Side chains at a nanobody's interface with a DUF4332 protein

A methionine, flexible and greasy, sits on a helix of our target, a DUF4332 domain-containing protein from Cyanobacteriota. It shares the site with leucines, histidines and several charged loop residues. What should a nanobody offer such a surface? Every structure and binding outcome here is a computed prediction, with nothing measured at the bench.

The target sequence: MASCNWAIADLPGLSEEHQKLLNANDIRTTHQLLLATQSPKAKHDLAAKLQIHPQYVSKWIALADLARLKSVGVEYCGLILHCGIASVPQLAQTPFNRLHQSIVKLHVANMRRRDLAPSVGIVKQWVAEAKNLA

The starting nanobody: EVQLVESGGGLVQPGGSLRLSCAASGFKFFRFSLSWVRQAPGKGLEWVATIRGPGDSTDYVDSVKGRFTISRDNAKKSLYLQMNSLRAEDTAVYYCAKIDYGPSFKFYRGQGTLVTVSS

Numbering runs sequentially along each chain and follows no antibody convention. Each design makes one replacement in the baseline, the best design so far.

In CDR3, the binder's F105 nestles among target L79, H82, L106, N110 and M111. Would an F105H design be preferred over the baseline? No, the baseline is predicted to bind far better. The model cannot place the variant with confidence, so we have no new contacts to read. Histidine is smaller and more polar than phenylalanine, and may be a poor match for the leucines and methionine.

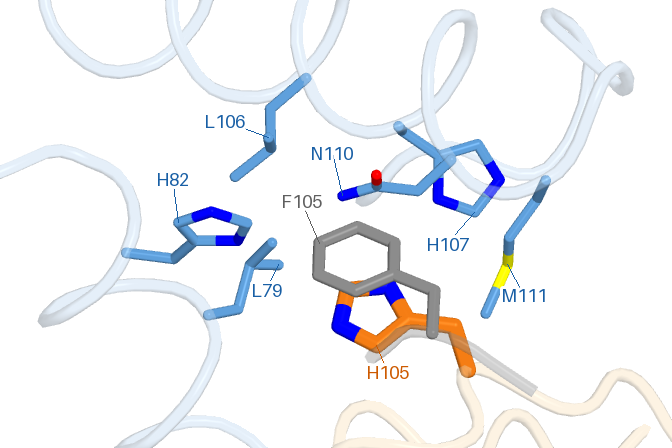
F105H, with the old side chain in gray, the new one in orange, and target L79, H82, L106, H107, N110 and M111 in blue. Only one of the repeated predictions is pictured each time, with dashes for its possible hydrogen bonds; the description keeps to bonds found in a majority of the models.

Also in CDR3, I99 rests against target M111 and L116. Would I99M hurt how the binder sticks? No, the prediction shows no real effect, and isoleucine stays. Methionine reaches the same partners, although the binder's framework residue W47 loses touch with target L116. Either nonpolar chain seems able to cover this patch.

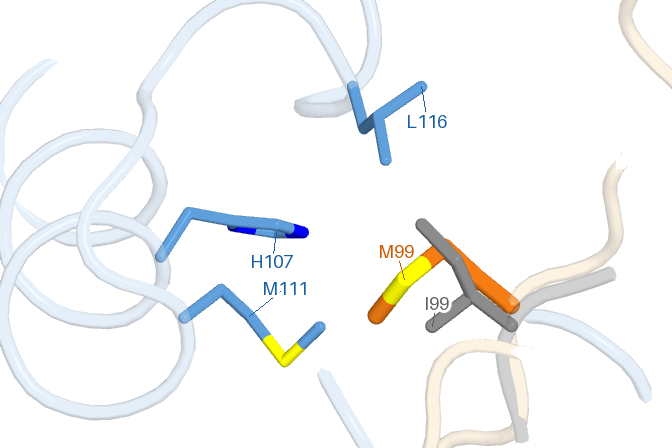
I99M beside target H107, M111 and L116.

The binder's Y101, in CDR3, lies against target Y76, G78, L79 and H107, and hydrogen-bonds to that histidine. Does Y101T damage binding? It does; predicted binding suffers. Threonine retains only the L79 contact. Elsewhere, binder G102 loses its backbone hydrogen bond to target H82, and new polar contacts, including a salt bridge from binder R52 to target E75, do not compensate. A short side chain probably cannot span the surface that tyrosine covers.

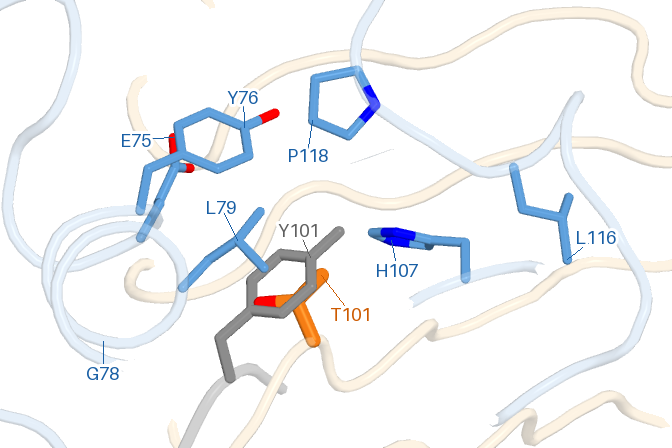
Y101T among target residues including Y76, G78, L79 and H107.

Return to the binder's F105, in its pocket around target L79 and M111. Is it true, as a colleague might think, that F105Q binds more poorly than the baseline? Yes, it is predicted to. Glutamine only grazes target H82, L106, N110 and M111, and the bond from binder G102 to H82 disappears. A flexible polar amide appears to be a poor substitute for a flat hydrophobic ring.

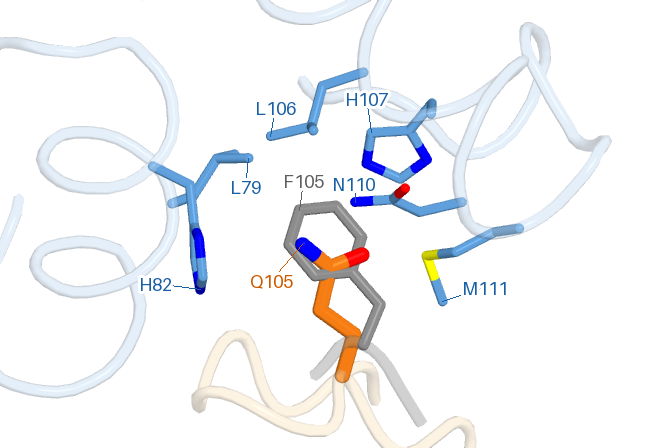
F105Q with target L79, H82, L106, H107, N110 and M111.

G102 in the binder's CDR3 meets target H82 through its backbone alone. Would G102E engage the target better? No, neither design has a predicted advantage, so glycine stays. Yet the glutamate touches target P12, G78 and H82, hydrogen-bonds to H82 and forms a salt bridge with target K59, while binder P103 leaves target G13. Perhaps the cost of stripping water from a charge cancels the gains. A longer list of contacts need not mean a better design.

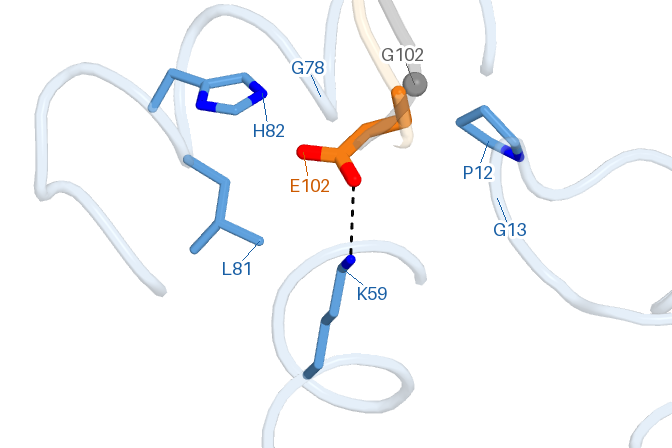
G102E near target P12, G13, K59, G78, L81 and H82.

Suppose we add a hydroxyl to the ring of binder F105, which sits among target L79, H82, L106, N110 and M111. Would F105Y hurt binding? Yes, it is predicted to hurt, and phenylalanine stays. Tyrosine keeps the other partners but loses target L106. The hydroxyl adds both length and polarity, and either may keep the ring from seating as well in this largely nonpolar pocket.

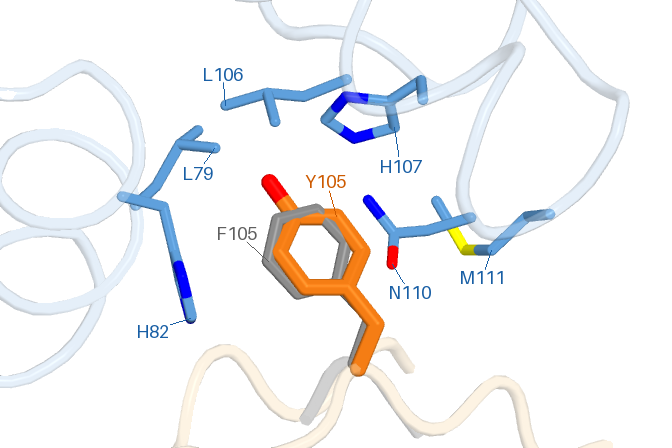
F105Y among target L79, H82, L106, H107, N110 and M111.

Over in CDR1, the binder's K28 forms a salt bridge with target D10. Would K28R weaken the binder's hold? No, the modelled binding is about the same. Arginine keeps the positive charge and the bridge, and binder R52 pairs with target E75 to no evident benefit. The baseline keeps its lysine.

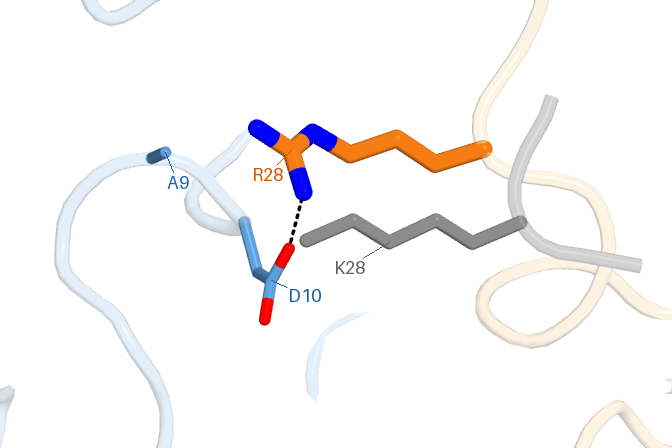
K28R next to target A9 and D10.

Now take the charge off that same partner of target D10. Does K28N damage binding? It doesn't; computed binding is stable, and the baseline is unchanged. Asparagine makes only glancing contact with D10. The salt bridge therefore seems to contribute little, as often happens when water competes for both charges.

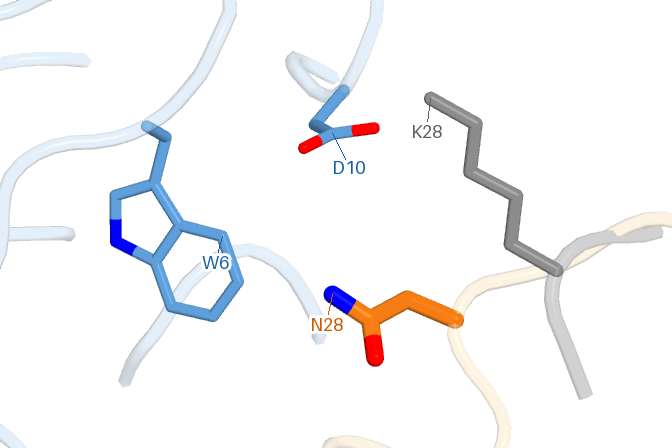
K28N alongside target W6 and D10.

In CDR2, the binder's P54 has no lasting contact with the target. Suppose a colleague expects P54V to bind more poorly: would you agree? In fact it is predicted to bind more strongly, and V54 enters the baseline. Valine leans against target K70, plausibly using the hydrocarbon stretch of the lysine. Removing proline may also let the loop settle differently, and this design cannot separate the two effects.

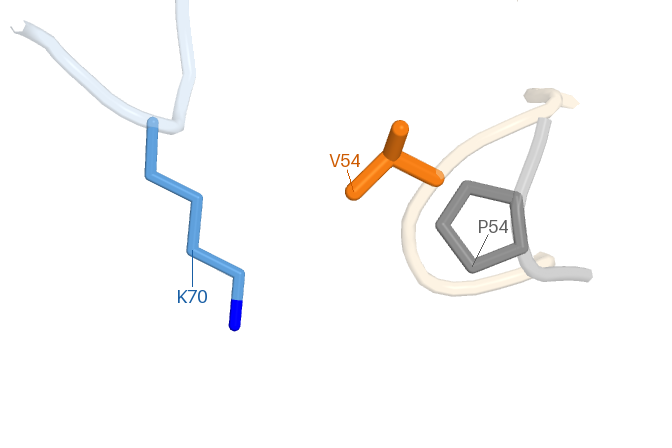
P54V beside target K70.

Nearby in CDR2, R52 just brushes target S71 and Y76. Would R52Y be preferred over our new baseline? Yes, it is predicted to bind far better, and Y52 is carried forward with V54. Tyrosine settles against target P118 and I122 and hydrogen-bonds to the backbone of target S119. Binder V54 now also reaches target S71, and binder D59 gains a hydrogen bond to target S119. The ring and its hydroxyl probably anchor CDR2 in a way that helps its neighbors engage.

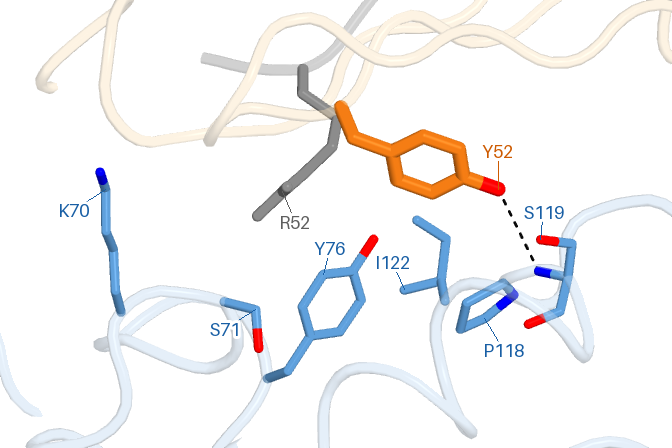
R52Y with target K70, S71, Y76, P118, S119 and I122.

In this baseline, S33 of CDR1 hydrogen-bonds to target E75 and Y76, and its backbone also bonds to E75. Would S33L hurt? Yes, it is predicted to hurt a great deal. Leucine keeps the backbone bond and touches Y76, but the side-chain hydrogen bonds vanish. Binder Y52 also loses target P118 and S119, and binder V54 loses target K70. The likely cost is twofold: a useful hydroxyl is gone, and the extra bulk disturbs CDR2.

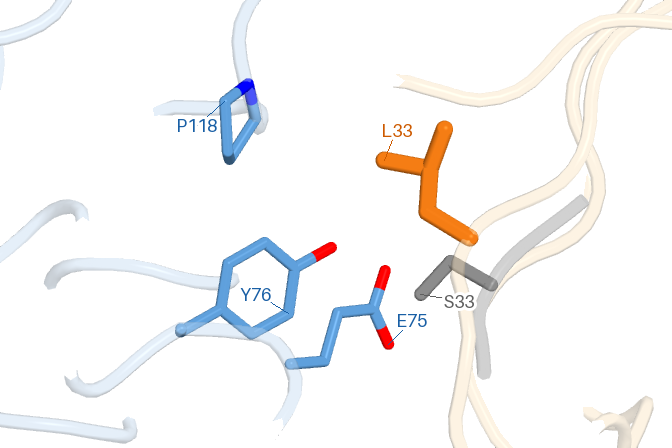
S33L near target E75, Y76 and P118.

Back in CDR3, the binder's F107 covers target M111 and L116. Does F107L impair binding? It doesn't; predicted binding holds steady, and with no gain F107 stays. Leucine meets the same residues, which suggests that this position needs hydrophobic contact but can do without a ring.

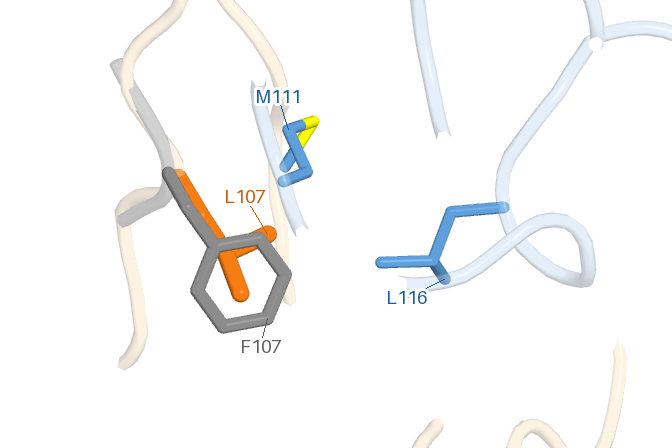
F107L against target M111 and L116.

What about an aliphatic chain in place of binder F105, whose ring touches target L79, H82, L106, N110 and M111? Is a colleague justified in expecting F105I to bind more poorly? Yes, the prediction agrees. Isoleucine holds on to H82, N110 and M111 but loses both leucines. Being hydrophobic is apparently not enough, and the reach and shape of the ring seem to matter too.

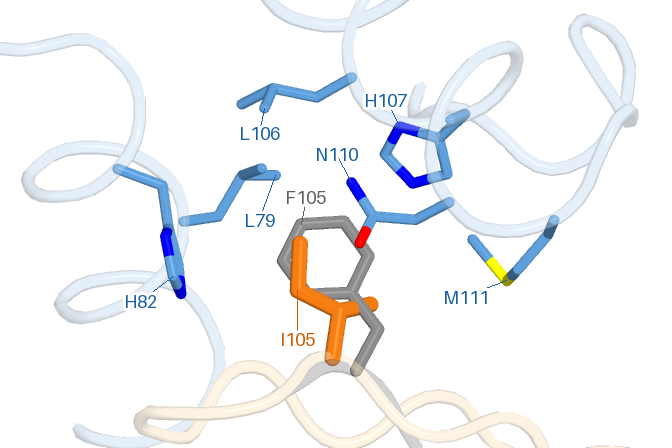
F105I amid target L79, H82, L106, H107, N110 and M111.

The binder's Y52 lies on target P118 and I122 and bonds to the S119 backbone. Would Y52L be favored over the baseline? No, the baseline is expected to bind far better. Leucine keeps only I122, and binder V54 slips away from target S71. As with arginine, the likely shortfall is the lack of a broad ring tipped with a hydroxyl, though we cannot say which feature counts for more.

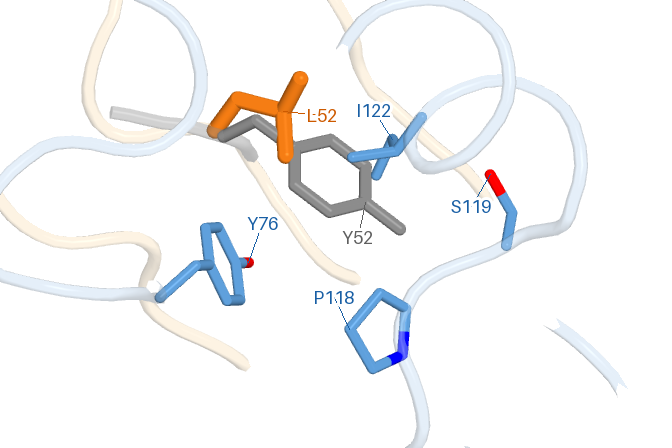
Y52L with target Y76, P118, S119 and I122.

In CDR1, the baseline's R31 rests against target W6. Would R31Y loosen the binder's grip? No, the prediction is essentially unchanged, and arginine stays. Tyrosine also lies against W6, while binder V54 loses its contact with target S71. Both side chains offer a flat group, which may be all the tryptophan needs.

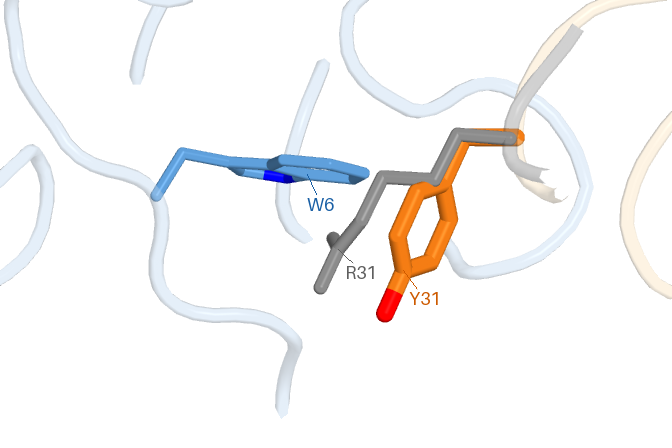
R31Y beside target W6.

The best design overall carries P54V and R52Y. It is predicted to bind far better than the starting nanobody, and its interface is modelled with confidence.

Its sequence: EVQLVESGGGLVQPGGSLRLSCAASGFKFFRFSLSWVRQAPGKGLEWVATIYGVGDSTDYVDSVKGRFTISRDNAKKSLYLQMNSLRAEDTAVYYCAKIDYGPSFKFYRGQGTLVTVSS

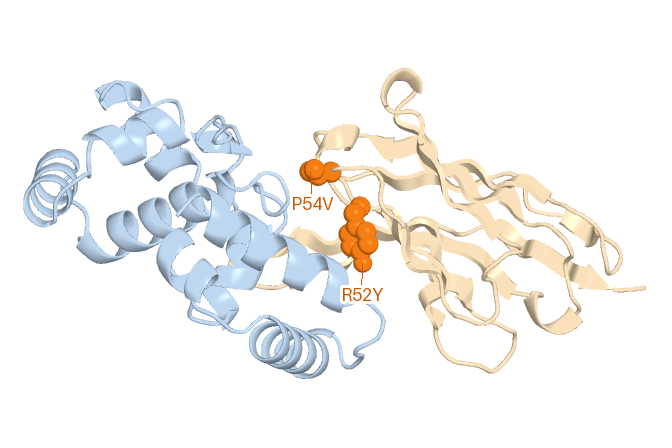
The final complex, with the target in pale blue, the binder in pale orange, and the side chains changed by P54V and R52Y as orange spheres.

So what does this target want from a binder? In CDR3, the predictions favor phenylalanine at 105, among target L79, L106 and M111, and tyrosine at 101, reaching target Y76 and H107. In CDR2, they favor tyrosine at 52 against target P118, S119 and I122, with valine at 54 beside target K70. In CDR1, they favor a small, hydrogen-bonding serine at 33, facing target E75 and Y76.

Binder positions 99 and 107 accept the other hydrophobic side chains tried, and 28, 31 and 102 tolerate their replacements without gain. The predictions advise against changing the shape or polarity of the ring at 105, trading either tyrosine for a smaller side chain, or putting hydrophobic bulk at 33.